Q: The target is a cupin domain-containing protein from Synergistales: MVGEVFSGKIEDLELYDASSLAPEVTKRIVYGPGRFWDDYTMRHFSLPPGTVIPEHVHDWPHYMISLSGTGYVTIEGKRWEMPPMGWAHVPGGLVHGYENPGPEPFVFLCIVPTEGDPHMKLKRFRLERAKNKKGQARKGQVRD

The starting minibinder is: QDVEELFDEFIEFIKELVPDKEKRAALIKALKKIFEKLNKDGVDEDEKEEKFFEEIEKYLNNKA

A: All structures and effects on binding here are computed, not measured.

Q: The first trial is K63D, in the binder's tail. The lysine rests against target W60, and its backbone hydrogen-bonds to target R43. What happens?

A: Predicted binding is unchanged, so the starting sequence remains the working design. Aspartate keeps those contacts and adds hydrogen bonds to target H56 and H58, with no evident benefit.

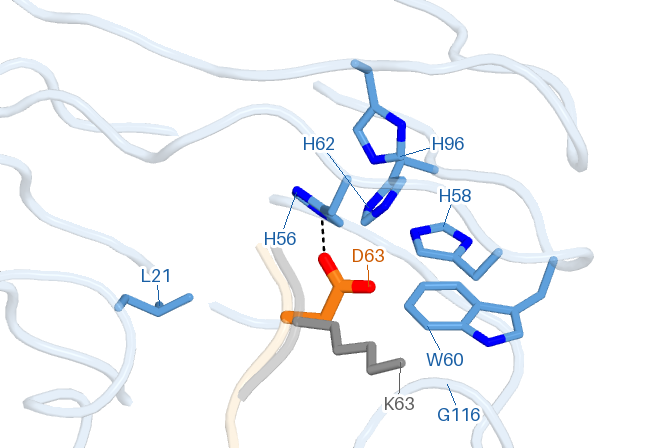
K63D near target H56, H58 and W60, with the old side chain gray, the new one orange and target residues blue. The close-ups each come from a single predicted structure, whose polar contacts are dashed; the text goes by what most predictions agree on, which may be fewer bonds.

Q: What about F53Y, in the binder's third helix, where phenylalanine lies against target L122, F125 and R126?

A: It is predicted to be helpful and joins the working design. Tyrosine touches the same residues, while binder E49 loses its close fit against target R129. A ring with a polar tip may suit this partly greasy, partly charged surface, though no new contact explains the gain.

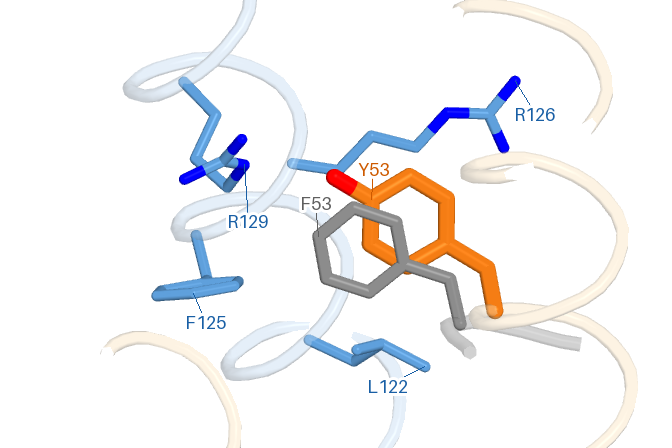
F53Y beside target L122, F125, R126 and R129.

Q: Next is E16D+N62D. Binder E16, in the first helix, only grazes target K121. In the tail, N62 hydrogen-bonds to target D17, S20 and K27 and touches L21. How does the pair fare?

A: It is a predicted gain, and both mutations are kept. D16 makes a salt bridge and a backbone hydrogen bond with target K121. D62 gives up the bond to target D17 but forms salt bridges with K27 and R43 and a hydrogen bond to H119. These charge pairs plausibly outweigh repulsion from nearby target D117, although the trial cannot divide the credit between the mutations.

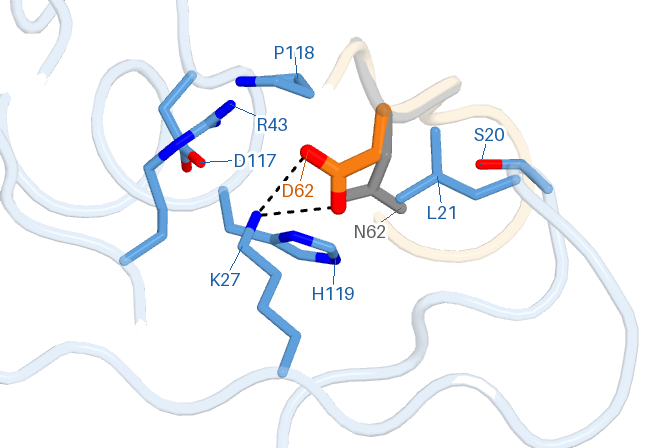
N62D among target S20, K27, R43, D117 and H119.

Q: Binder L60, at the base of the tail, sits against target P118 and H119. What does L60V do?

A: It is predicted to be harmful, so leucine stays. Valine still reaches both residues, but binder D62 loses its salt bridge to target R43, and binder K63 leaves target H56 and H58. The shorter side chain may shift the rest of the tail.

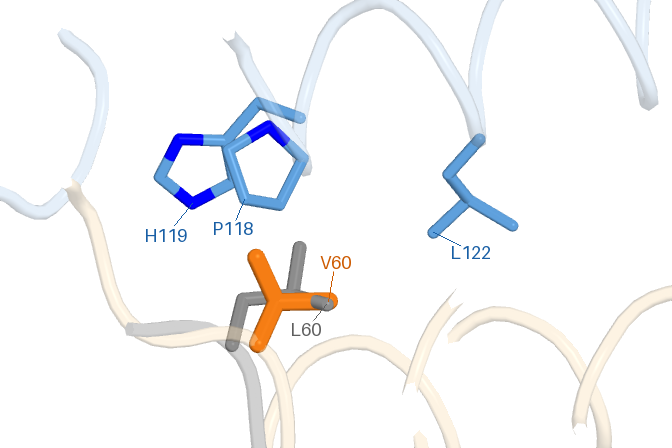
L60V next to target P118, H119 and L122.

Q: And A26R+K63T? A26, in the binder's second helix, has no lasting target contact. K63 now touches target H56, H58 and W60, with its backbone bonded to R43.

A: The pair is predicted to be harmless but is not adopted. R26 also stays out of the interface. T63 holds on to target R43 and W60 and hydrogen-bonds to the backbone of G116, while binder D16 loses its backbone bond to target K121. These small exchanges may cancel.

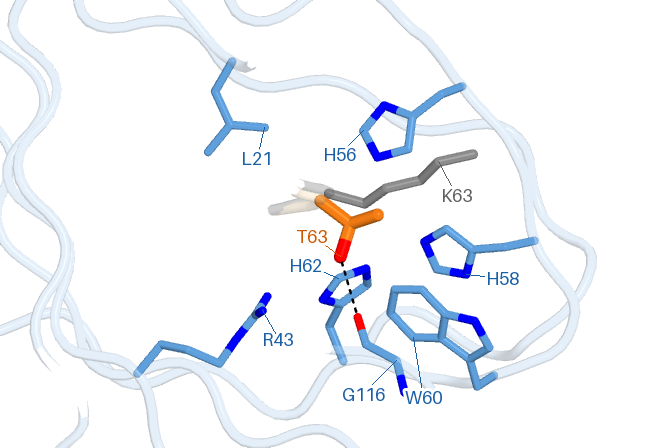
K63T with target R43, H56, H58, W60 and G116.

Q: D16E+L17I alters the first helix, where D16 has a salt bridge and a backbone bond to target K121, and L17 meets target P118 and K121. What follows?

A: The calculation shows no real difference, and the working design stands. E16 preserves the salt bridge, and I17 touches target K121 but no longer P118. Keeping the negative charge may matter more than the length of the side chain carrying it.

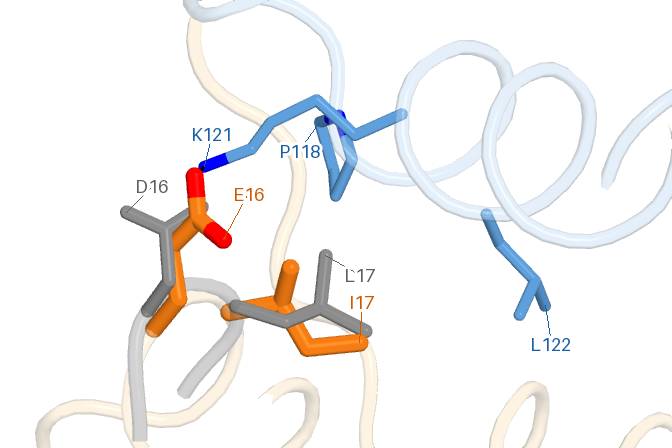
D16E+L17I opposite target P118, K121 and L122.

Q: In L6I+A64L, binder L6 only brushes target R129. The terminal A64 touches target L21 and Y98, with backbone hydrogen bonds to H62 and Y98. What is the result?

A: Predicted binding is improved, and both mutations carry forward. I6 remains marginal, whereas L64 nestles among target L21, F45, I53, Y98 and F108, its backbone now bonding to H56 and H96. Filling a hydrophobic pocket that alanine leaves largely empty is the likely reason, though A64L is not tested alone.

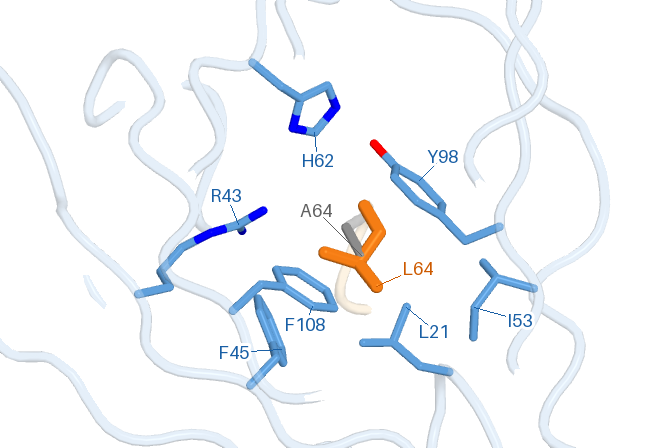
A64L amid target L21, F45, I53, Y98 and F108.

Q: With leucine in that pocket, how does L64Y compare?

A: It is disfavored by the calculation, and L64 remains. The modelled tyrosine loses the pocket contacts and touches only target P118. Its larger, rigid ring and polar hydroxyl probably fit the site less well than leucine does.

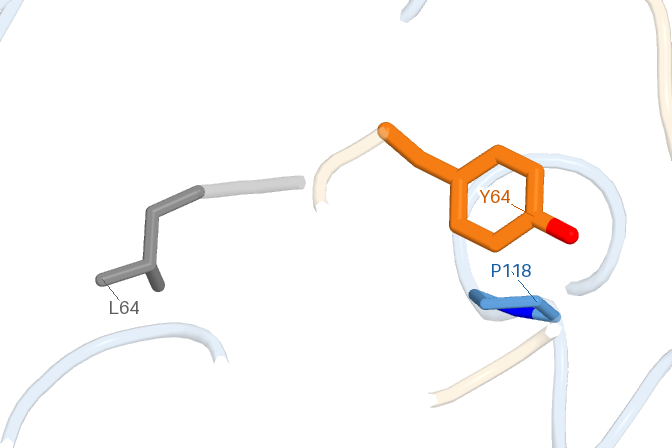
L64Y near target P118, with the old binder superimposed on the new pose.

Q: Binder F13, in the first helix, lies across target K121, L122 and F125. What comes of F13Y?

A: A predicted loss, so it is dropped. Of those partners, tyrosine keeps only F125, and binder L17 loses touch with target P118. The added hydroxyl may be hard to accommodate here, even though the same substitution is favored at binder position 53.

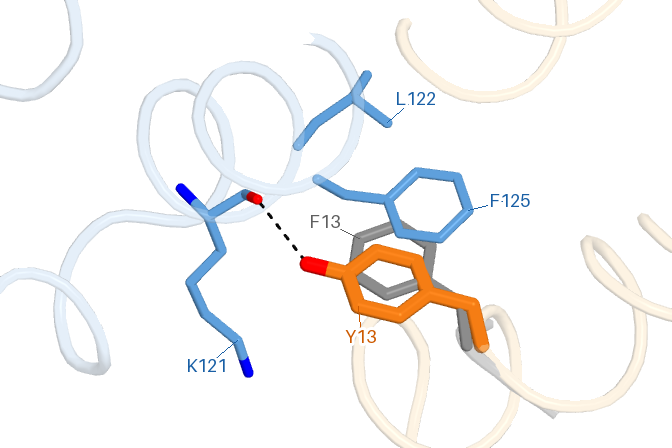
F13Y facing target K121, L122 and F125.

Q: How about F35Y+K63T? F35, in the second helix, makes no stable target contact, while K63 touches target H56 and W60 and bonds to R43 through its backbone.

A: Expected affinity stays about level, and neither mutation is retained. Y35 does not engage the target either. T63 keeps target R43 and H56, trading W60 for a hydrogen bond to the G116 backbone, apparently an even exchange.

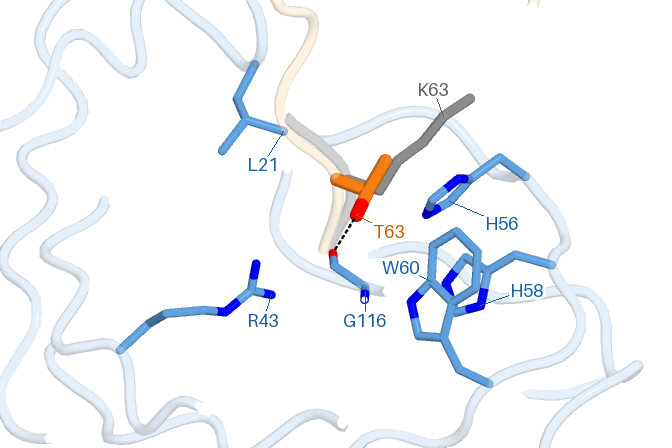
K63T alongside target R43, H56, W60 and G116.

Q: R24Q+E57F changes binder R24, which has no regular target partner, and E57, which leans on target L122 from the third helix. What is predicted?

A: The pair comes out neutral, leaving the working design as it is. Q24 stays clear of the target, and F57 meets target H119 instead of L122. The tail picks up some contacts and sheds others, including that of binder L64 with target I53, so the ring seems to rearrange the interface without improving it.

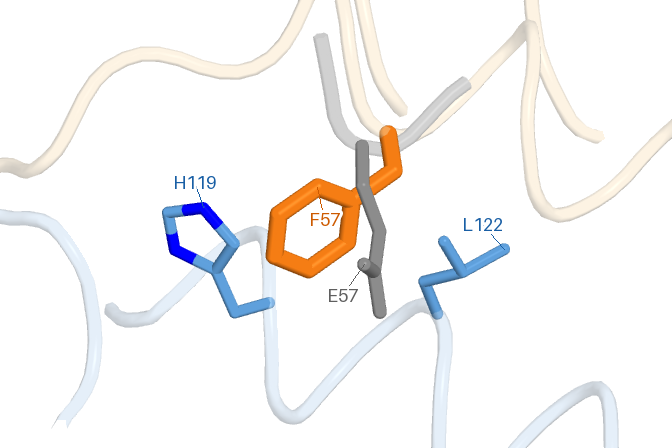
E57F close to target H119 and L122.

Q: Binder D62 has salt bridges to target K27 and R43 but sits near the like-charged D117. How does D62Q turn out?

A: It is expected to reduce affinity, so aspartate is kept. Glutamine hydrogen-bonds to target K27 and H119 and touches A18, but cannot form salt bridges. Attraction to the basic residues appears to be worth more than relief from the acidic neighbor.

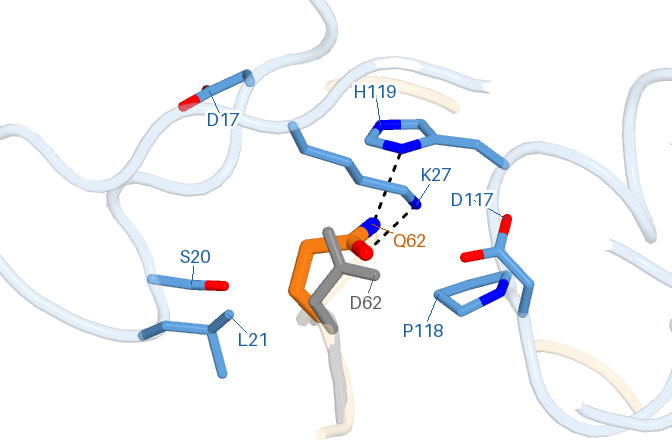
D62Q surrounded by target S20, L21, K27, D117 and H119.

Q: Now F10L+E49I. Binder F10 contacts target F125 and R129, and binder E49 forms salt bridges with target R129 and K133. What is the effect?

A: Predicted binding is reduced, and the pair is discarded. L10 reaches only target F125, I49 hardly meets R129, and binder E9 also loses its salt bridge to that arginine. Despite new contacts elsewhere, a looser hold on target R129 is a plausible cause, and either mutation could be responsible.

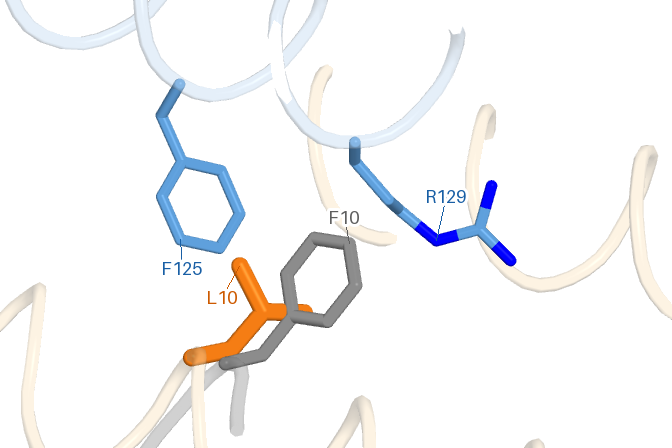
F10L beside target F125 and R129.

Q: Y53D+D62I replaces the ring lying on target L122, F125 and R126, and the acid paired with target K27 and R43. Where does that lead?

A: To a large predicted loss, so neither is kept. D53 forms a salt bridge with target R126, but binder E50 loses its own, and position 53 no longer reaches target F125. I62 gains nonpolar contacts, including target F45 and P118, at the cost of its salt bridges. Losing the aromatic surface and the charge pairing together probably explains the size of the drop.

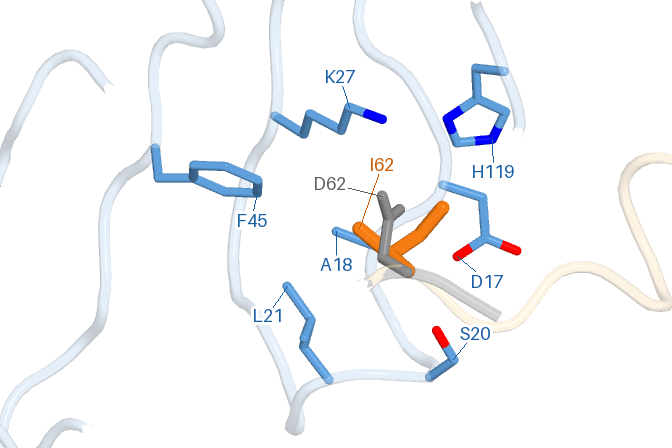
D62I among target S20, L21, K27, F45 and H119.

Q: What does K63T do alone, replacing the lysine that touches target H56 and W60 and bonds to R43?

A: It is predicted to be harmless, and the working design keeps lysine. Threonine preserves those contacts and again bonds to the backbone of target G116. Every residue tried here holds target R43 through its own backbone, which may explain the tolerance.

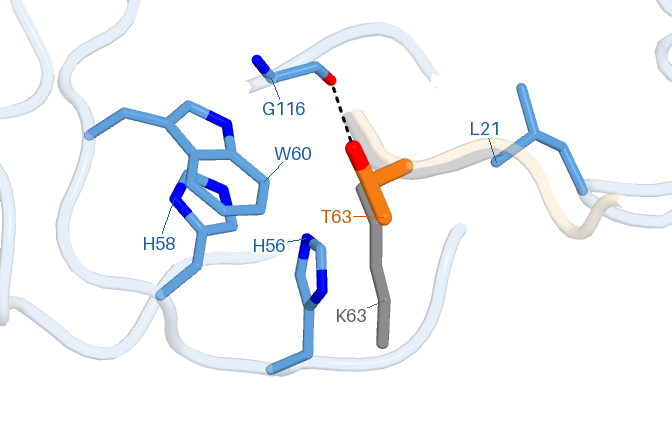
K63T near target H56, H58, W60 and G116.

Q: And F13M, at the ring that spans target K121, L122 and F125?

A: Predicted binding is essentially unchanged, and F13 stays. Methionine loses target K121 but retains L122 and F125. Since the disfavored tyrosine loses L122 as well, the need seems to be for a nonpolar side chain reaching both, aromatic or not.

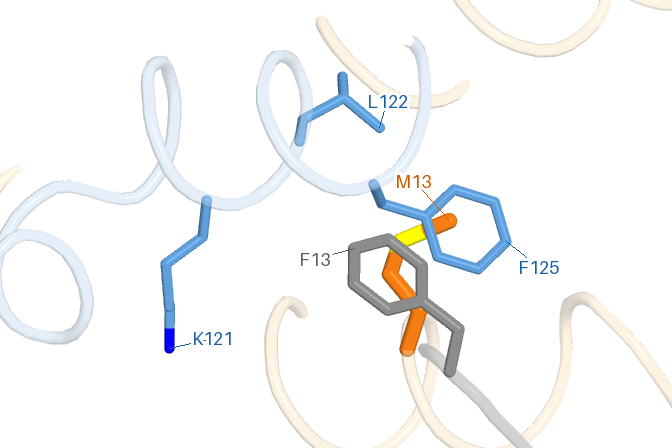
F13M with target K121, L122 and F125.

Q: In F10D+E57I, binder F10 starts against target F125 and R129, and binder E57 against target L122. How does the calculation respond?

A: It disfavors the pair, which is set aside. D10 gains a salt bridge to target R129 but loses F125, while I57 still touches L122. A charge pair may be a poor substitute for the broad face of a ring, though neither trial at position 10 isolates that change.

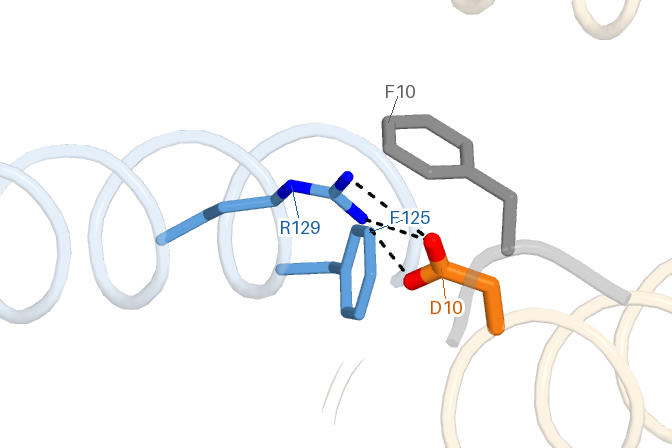
F10D opposite target F125 and R129.

Q: What about L60I, at the leucine resting on target P118 and H119?

A: No change in affinity is expected, so L60 remains. Isoleucine keeps both contacts, and the salt bridges of binder D62 survive. Isoleucine and valine both branch close to the backbone, so valine's predicted loss more likely reflects its smaller size.

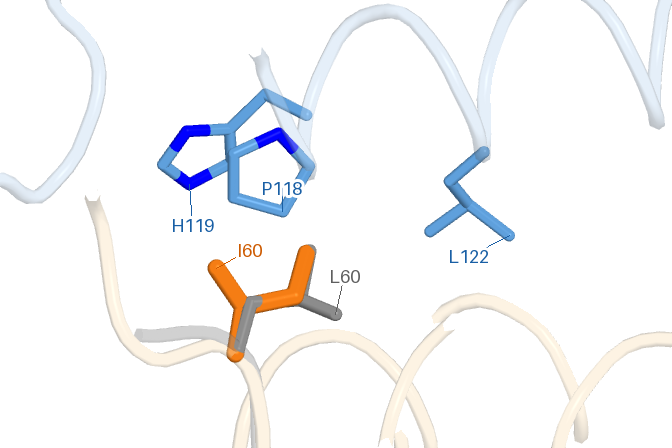
L60I beside target P118, H119 and L122.

Q: E9K+L64Y changes binder E9, salt-bridged to target R129, and binder L64, enclosed by target L21, F45, I53, Y98 and F108. What happens?

A: The pair is predicted to be very harmful and is rejected. K9 puts a positive charge next to target R129. This time tyrosine stays at the pocket, touching target L21, I53, H56 and Y98, but misses F45 and F108. The loss exceeds that from L64Y alone, suggesting that the charge reversal adds its own penalty.

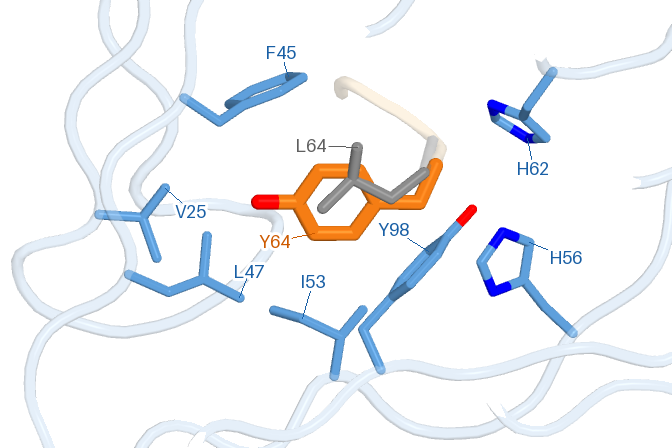
L64Y amid target F45, I53, H56, H62 and Y98.

Q: Which design is best overall?

A: The one carrying L6I+E16D+F53Y+N62D+A64L, which has a confidently modelled interface and greatly improved predicted binding over the start: QDVEEIFDEFIEFIKDLVPDKEKRAALIKALKKIFEKLNKDGVDEDEKEEKFYEEIEKYLNDKL

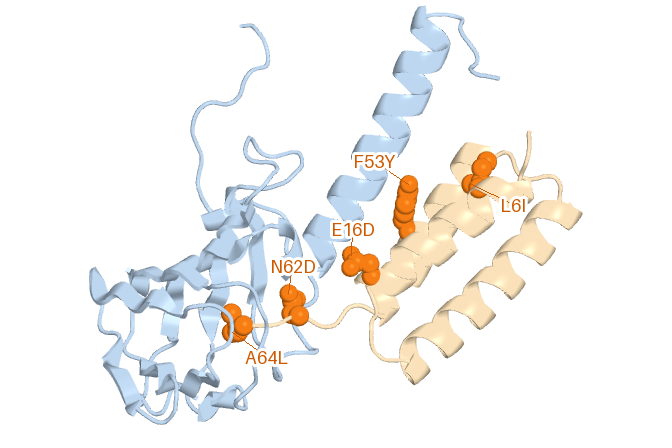
The whole final complex, with the target pale blue, the binder pale orange and the side chains changed by L6I+E16D+F53Y+N62D+A64L as orange spheres.

Q: What does this target want from a binder?

A: The predictions favor a hydrophobic face against the target helix bearing P118, L122 and F125. In the binder, that means phenylalanine at 10, phenylalanine or methionine at 13, tyrosine at 53 and leucine or isoleucine at 60, supported by L17 and I56. Around this face, binder acids at 9, 16, 46, 49 and 50 meet the target's K121, R126, R129 and K133, although binder positions 46, 50 and 56 are never varied.

In the tail, the predictions favor aspartate at 62 for target K27 and R43, and leucine at 64 for the pocket lined by target L21, F45, I53, Y98 and F108. Binder position 63 accepts lysine, aspartate or threonine, and the second-helix changes tried appear to matter little.

The calculation argues against tyrosine at binder positions 13 and 64, valine at 60 and an uncharged residue at 62. Less directly, from paired mutations, it also disfavors a positive charge at 9, removing the acid at 49 and giving up the rings at 10 or 53.